# Side-Chain Swaps in a Nanobody Against Ribosome-Binding Factor A

The starting design was a nanobody (VHH) of 123 residues, posed against a largely helical site on ribosome-binding factor A from an unclassified Candidatus Omnitrophota bacterium. All structures and binding changes described here were predicted by computation, not observed.

Target sequence: MQGKRIERVATLVKHELGEALTKRLRDPRIGFVTVTEVKLSDDLKYAQVFYSVLGTDEEKQNTAKGLKKARGFLQHELAIALKLRLTPHLTFVLDSSLDQGMKIDRILKSIHEENTVEKQCLIP

Starting nanobody: QVQLQESGGGLVQAGGSLRLSCTASGRTFSIFEQGWFRQAPGKDREFVAAIIVRGGITDNAGSVKGRFTISRDNAKNTVYLQMNSLKPEDTAVYYCAAEENPENLYEEDYEYWGQGTQVTVSS

Predicted starting complex, target first:
């Protein structure tokens, strides 16, 4: 199989978003955030940005709010960095696998009919 | 327009090393990604390695991972392919390629190509 440019572009997006979050974005709601994975659509119009947050549930909620407010800024930074004609629309998804012990935790939550405060994320 | 010139090919014994160079000229500021491909006699051209100019993101084909390293000297507009632990199966014409458009998703559809340089690995 030949190499895939879209995978390399996704890696670049991950790195550029990490740089923007740490060096250029100044939003006190955004805690210690790490971009863990980026999934790009085949046409580059959409990007799912998986992230983790070191901290409490309150810090995770504040970070999610900060990222939603910063979406336009991050999309603009990405367009400049990648010289793209069309900037991917960013969707931020909390990556709980580093904080919560992985697939087992998700299975236990699904068995309990998801009546808890936590909500299951849709995976595209 | 971008022009690419490969150099550094030749004959080398198995287990040996060789470094290929690819110098870009012309509108080099527009290059997003450069890559190396190879084509052995009777085979299709195959991907070897790529580097995104911004950020230096690299990728290698599985068959050469751990043995070949792509790198770039931005000041010289030159991409290198360091080939170590060479095997007779690495014998091929090696092509340098460049792409300006990150939205071009097809790997073998690079816009600019060099003329190729022969690498022959003897047992």
């Amino acid at each position: 199989m030949q190499g895939k440019r879209i995978e390399r572009v996704a890696t670049l997006v991950k790195h550029e978003l990490g740089e923007a979050l740490t060096k250029r974005l100044r939003d006190p709601r955004i805690g210690f955030v790490t971009v863990t994975e980026v999934k790009l659509s085949d046409d580059l119009k959409y990007a799912q940005v998986f992230y983790s947050v070191l901290g409490t549930d309150e810090e995770k909620q504040n970070t999610a709010k900060g990222l939603k407010k910063a979406r336009g800024f991050l999309q603009h930074e990405l367009a400049i960095a990648l010289k793209l004609r069309l900037t991917p629309h960013l969707t931020f998804v909390l990556d709980s696998s580093l904080d919560q012990g992985m697939k087992i935790d998700r299975i236990l939550k699904s068995i309990h009919e998801e009546n808890t405060v936590e909500k299951q994320c849709l995976i595209p | 327009q971008v022009q690419l010139q490969e150099s550094g090919g030749g004959l080398v014994q198995a287990g040996g090393s060789l470094r290929l160079s690819c110098t870009a000229s012309g509108r080099t500021f527009s290059i997003f990604e450069q890559g190396w491909f190879r084509q052995a006699p009777g085979k299709d051209r195959e991907f070897v390695a790529a580097i995104i100019v911004r950020g230096g993101i690299t990728d290698n084909a599985g068959s050469v991972k751990g043995r070949f390293t792509i790198s770039r000297d931005n000041a010289k507009n030159t991409v290198y392919l360091q080939m170590n632990s060479l095997k007779p199966e690495d014998t091929a014409v090696y092509y340098c390629a460049a792409e300006e458009n990150p939205e071009n998703l097809y790997e073998e559809d690079y816009e600019y190509w060099g003329q190729g340089t022969q690498v022959t690995v003897s047992s």

Numbering is sequential along each chain and follows no antibody scheme. The binder's CDR1 and CDR2 covered the target helix bearing R5, R8, V9, L12 and E16, framework residue F47 lay against the target's N-terminus, and CDR3 reached target I6, L44 and L84. Each variant was built from and compared with the reference, the best design up to that point. All swaps were in the binder.

## 1. E33H/R54L

E33 in CDR1 formed salt bridges with target R5 and R8, while R54 in CDR2 paired with target E16 and lay against A81. The calculation strongly disfavored the variant, and the reference was kept. No reliable pose emerged. Both swaps removed a complementary charge, a likely cost, though their shares could not be separated.

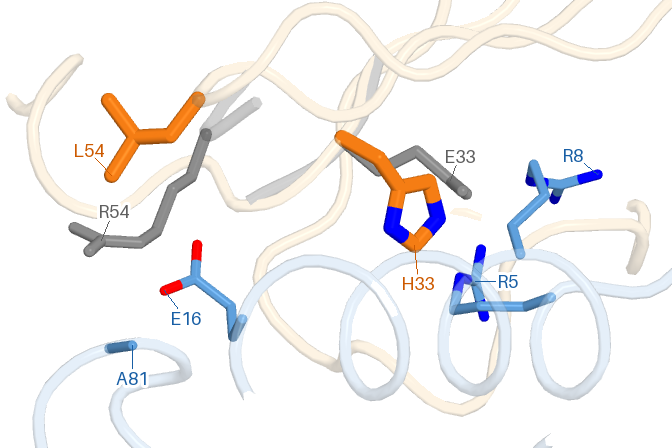
R54L and E33H overlaid on the reference pose near target R5, R8, E16 and A81, with old side chains gray, new ones orange and target residues blue. Here and below, any dashes link polar atoms that lie close in one sampled model; the text follows the consensus of the predictions, so the two can differ.

## 2. A50R/Y106R

A50 in CDR2 sat against target R8, and Y106 in CDR3 had no consistent contact. Predicted affinity fell, so neither swap was retained. The binding geometry was uncertain, but an arginine at position 50 could both crowd and repel target R8.

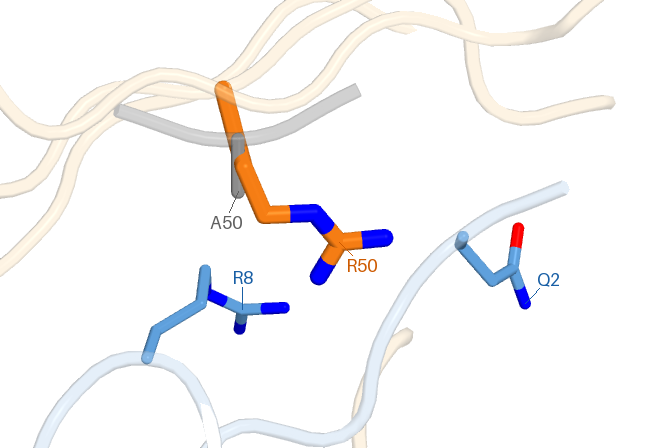
A50R beside target Q2 and R8.

## 3. I57Y/D59N

In CDR2, I57 touched target T11, L12 and H15, and D59 formed a salt bridge with target R8. This variant ranked worse and was dropped. Its placement was unresolved. Asparagine preserves the shape of aspartate without its charge, which may have weakened the hold on R8, and the larger tyrosine may have fitted poorly against the helix.

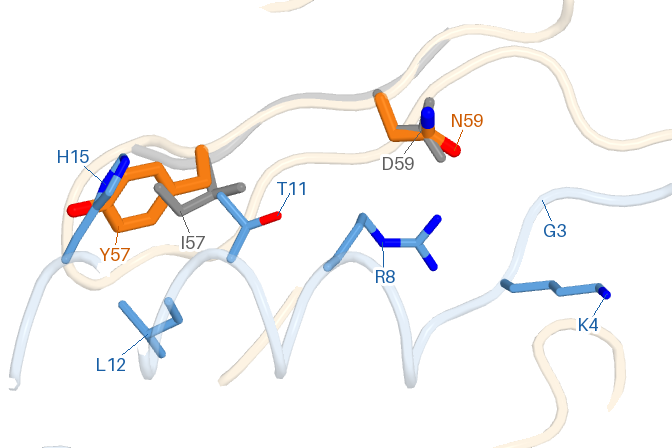
I57Y and D59N overlaid on the reference pose near target G3, K4, R8, T11, L12 and H15.

## 4. Q34D/P102A

Q34 in CDR1 made no lasting contact, and P102 in CDR3 only grazed target R5, L44, L82 and L84. The modelled interface improved, and this variant became the reference.

A102 rested against target V9 and L82 and formed a backbone-to-backbone hydrogen bond with L82. Binder N101 gained contacts with target R5 and K83, and binder R54 with L12, while binder I57 lost H15. Alanine has the backbone NH that proline lacks, which may have helped the loop settle. However, D34 could have acted indirectly despite remaining out of contact.

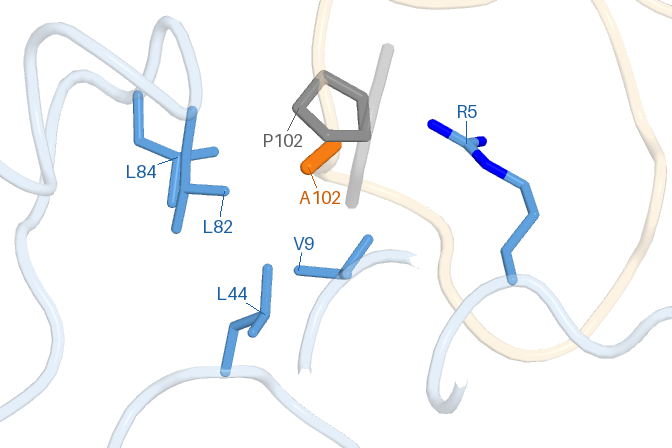
P102A among target R5, V9, L44, L82 and L84.

## 5. A50N/I52F

A50 adjoined target R8, and its CDR2 neighbor I52 covered target R8, V9 and L12. The pair was disfavored by the calculation, leaving the reference unchanged. No dependable pose was found. Both swaps added bulk, so the space against this helix may suit only compact side chains.

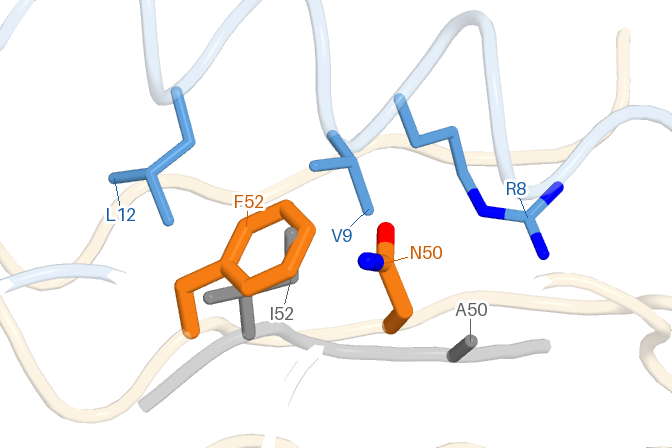
I52F and A50N near target R8, V9 and L12.

## 6. E33D/L105T

E33 bridged target R5 and R8, while L105 in CDR3 filled a hydrophobic patch of target I6, V9 and L44. Predicted affinity fell sharply, and the variant was discarded. It could not be placed with confidence. Aspartate keeps the charge but may be too short to reach both arginines, and threonine offers less nonpolar surface than leucine. Either could explain the loss.

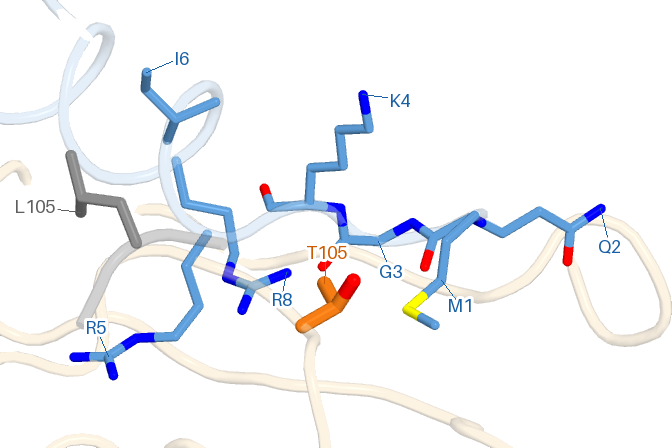
L105T overlaid on the reference pose near target residues M1 through I6 and R8.

## 7. E33M

Here the glutamate pairing with target R5 and R8 was replaced alone. The variant ranked far worse and was not carried forward. Again the pose was uncertain. Methionine is similar in length but uncharged, so this result, together with the histidine and aspartate variants, suggested that position 33 needs both charge and reach.

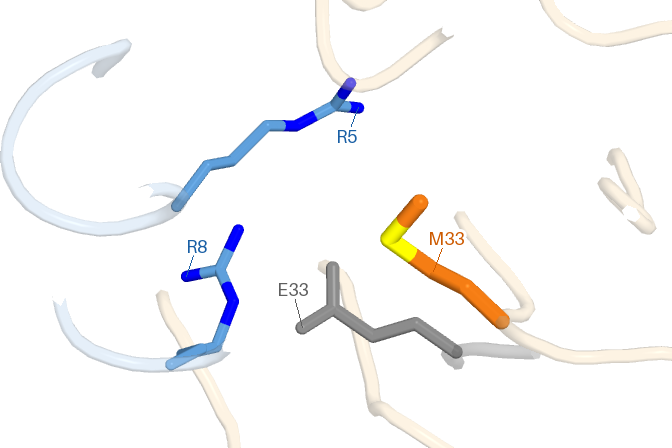
E33M beside target R5 and R8.

## 8. D59Y

D59 lay against target R8 and paired with its charge. With tyrosine there, the modelled interface deteriorated, and the reference stood. No convincing pose resulted. An aromatic ring can stack on arginine, but here it apparently could not substitute for a salt bridge.

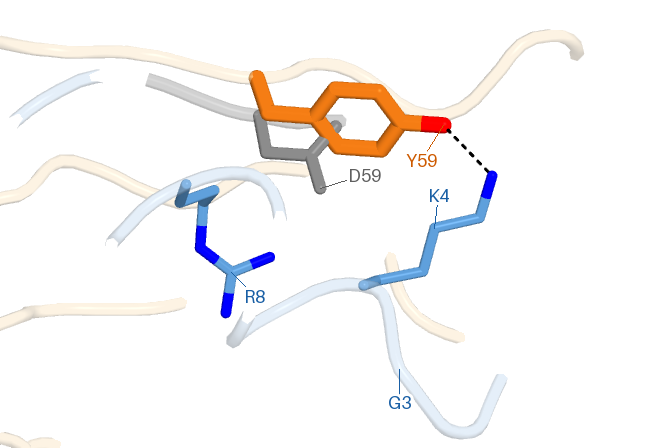
D59Y near target G3, K4 and R8.

## 9. F32M/R54K/L105M

F32 in CDR1 covered target V9, L12 and L82. R54 paired with target E16 and touched L12 and A81, while L105 contacted target I6, V9 and L44. The calculation disfavored the combination, which was set aside. Its new contacts could not be established. Each swap preserved charge or hydrophobicity, so side-chain shape probably mattered at one or more of these positions.

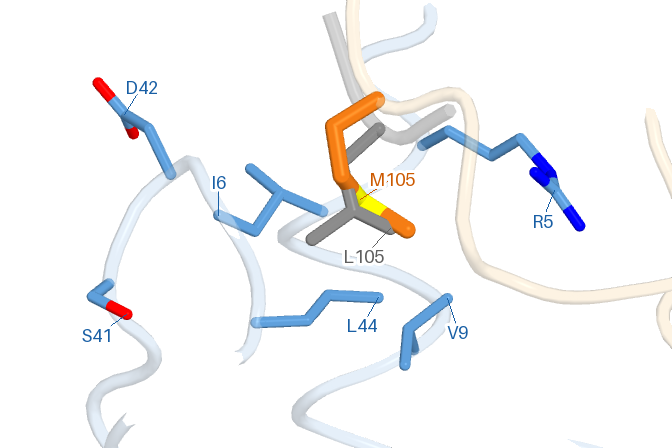
L105M among target R5, I6, V9, S41, D42 and L44.

## 10. D59W/E99Q

D59 formed a salt bridge with target R8, and E99 in CDR3 lay against target R5. Predicted affinity fell, and both swaps were rejected. W59 and Q99 still touched their respective arginines, but the salt bridge at position 59 was gone. A new one between binder E103 and target R85 evidently did not compensate. Removing negative charge beside this basic helix was the likely cost.

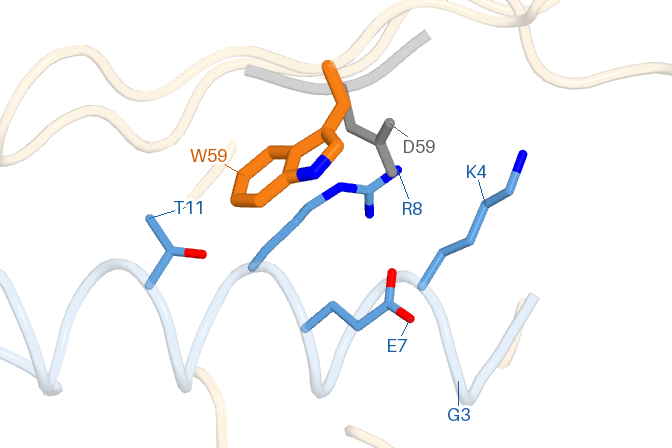
D59W near target G3, K4, E7, R8 and T11.

## 11. E107Q

E107 in CDR3 only brushed target R5. The variant ranked about the same, so glutamate stayed. Q107 was equally peripheral, while binder Y110 gained contact with R5 and binder N101 lost its backbone hydrogen bond to it. In this pose, the charge at position 107 seemed to contribute little.

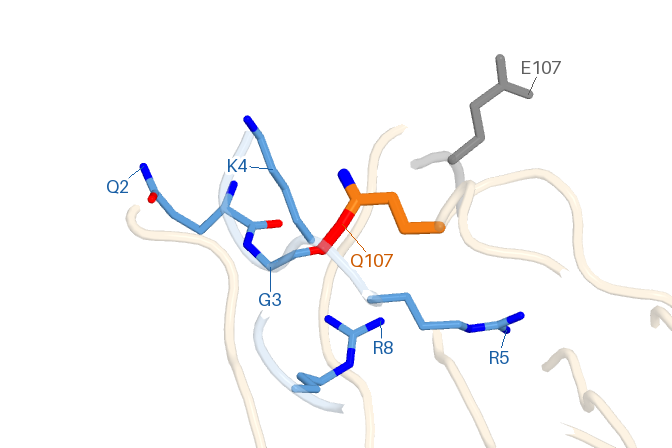
E107Q near target Q2, G3, K4, R5 and R8, with the old binder overlaid on the new pose.

## 12. E103R

E103 in CDR3 made only marginal contact with target L84. Predicted affinity rose, and the variant became the reference. R103 lay loosely near target D43, L44 and L84. The charge reversal may have suited the acidic D43, but no salt bridge appeared, and the contacts did not explain the gain.

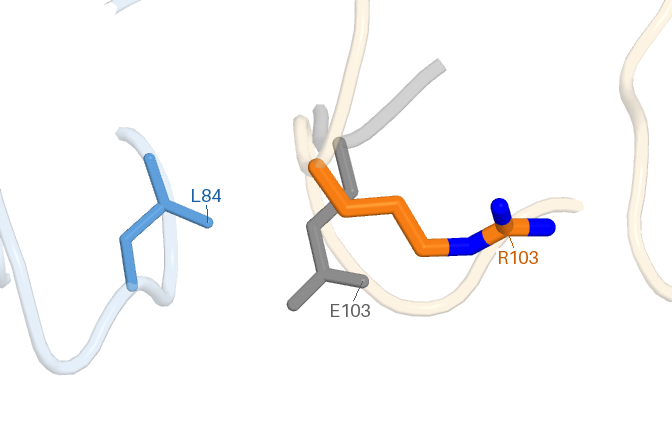
E103R beside target L84.

## 13. A102P

A102 touched target L82 and hydrogen-bonded to its backbone. Restoring proline left predicted affinity essentially unchanged, and alanine was kept.

P102 lost L82 and rested on target R5 instead. Binder L105 gained contact with R5, and binder E108 bonded to the backbone of target K4 and R5. Meanwhile, binder E99 lost a salt bridge with R5, and N101 left target K83 and L84. These changes may have offset one another. The L82 bond was thus dispensable here, a caution against crediting alanine alone for variant 4.

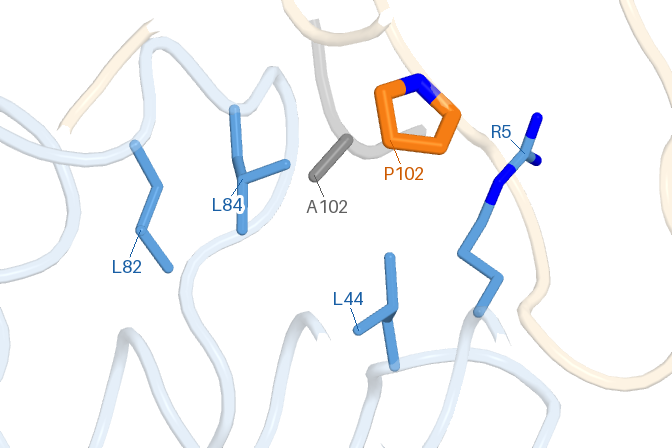
A102P among target R5, L44, L82 and L84.

## 14. D59E/Y106E/E111K

D59 paired with target R8, Y106 now touched target D42, and E111 in CDR3 had no stable contact. The calculation favored this variant, making it the reference.

E59 kept the R8 salt bridge, reached target G3 and hydrogen-bonded to the backbone of target K4. Neither E106 nor K111 held a contact. Binder F47 gained target Q2, while binder E99 lost its salt bridge with R5. The longer acid at position 59 offered a possible explanation, but no swap was isolated.

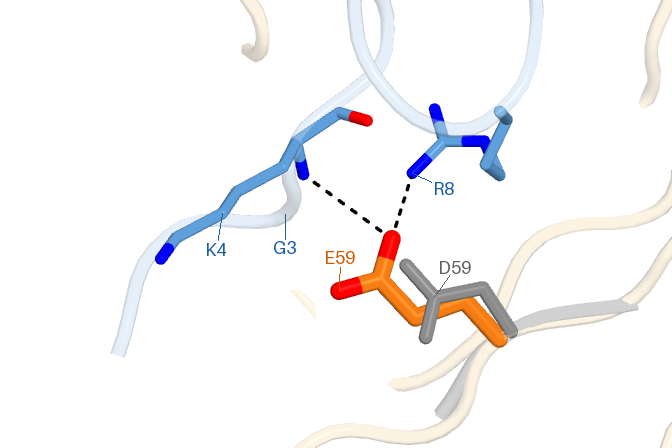
D59E near target G3, K4 and R8.

## 15. E59D/N104S

E59 engaged target G3, K4 and R8. N104 in CDR3 touched target D42 and L44 and hydrogen-bonded to the D42 backbone. The modelled interface improved, and both swaps were carried forward.

D59 retained only R8, including the salt bridge. The backbones of binder S104 and D109 bonded to target R5, and binder F47 met R8, while binder E107 lost target G3. The smaller serine may have let CDR3 settle around R5, although it was not tested alone. The extra reach of E59 was evidently not essential.

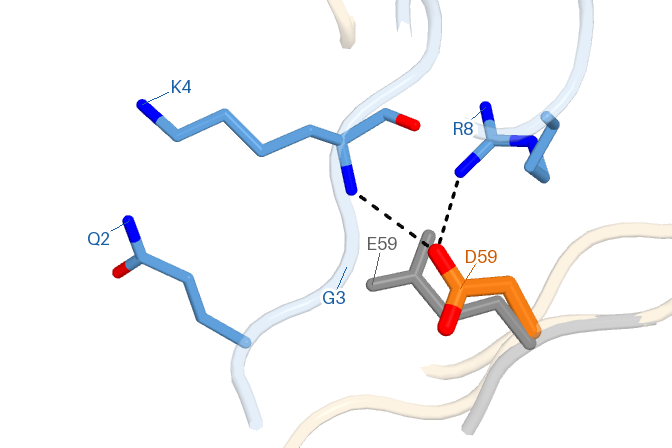
E59D near target Q2, G3, K4 and R8.

## What the Target Wants from a Binder

Variant 15 was the best design overall. Carrying Q34D/P102A/E103R/N104S/Y106E/E111K, it ranked far better than the start, with a moderately confident predicted interface.

Final nanobody: QVQLQESGGGLVQAGGSLRLSCTASGRTFSIFEDGWFRQAPGKDREFVAAIIVRGGITDNAGSVKGRFTISRDNAKNTVYLQMNSLKPEDTAVYYCAAEENARSLEEEDYKYWGQGTQVTVSS

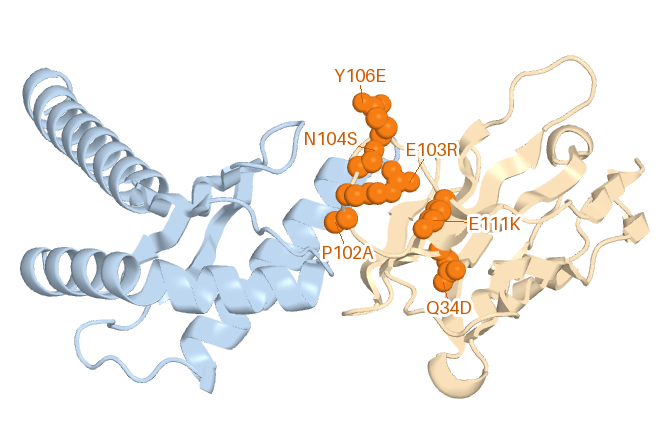
The final complex, with the target pale blue, the binder pale orange and side chains that differ from the start shown as orange spheres.

The predictions favored a binder that surrounds target R5 and R8 with acids and backbone hydrogen bonds. Binder E33, pairing with both, had the clearest support, and position 59 accepted either aspartate or glutamate against R8. In the final model, binder E107 also paired with R8, while the backbones of S104, E106 and D109 held R5.

Around this polar center, the favored designs kept binder F32 and I52 on target V9 and L12, I57 on T11 and L12, and L105 on I6, V9 and L44. They also kept a small A50 beside target R8 and R54 opposite target E16, although these positions were all tested only in combinations. At the edge, arginine was favored over glutamate at binder position 103, and position 102 tolerated alanine or proline.

The predictions argued most firmly against removing the negative charge at binder position 33 or 59. More tentatively, they disfavored shortening E33, enlarging residues 50, 52 or 57, and replacing F32, R54 or L105, even with chemically similar side chains.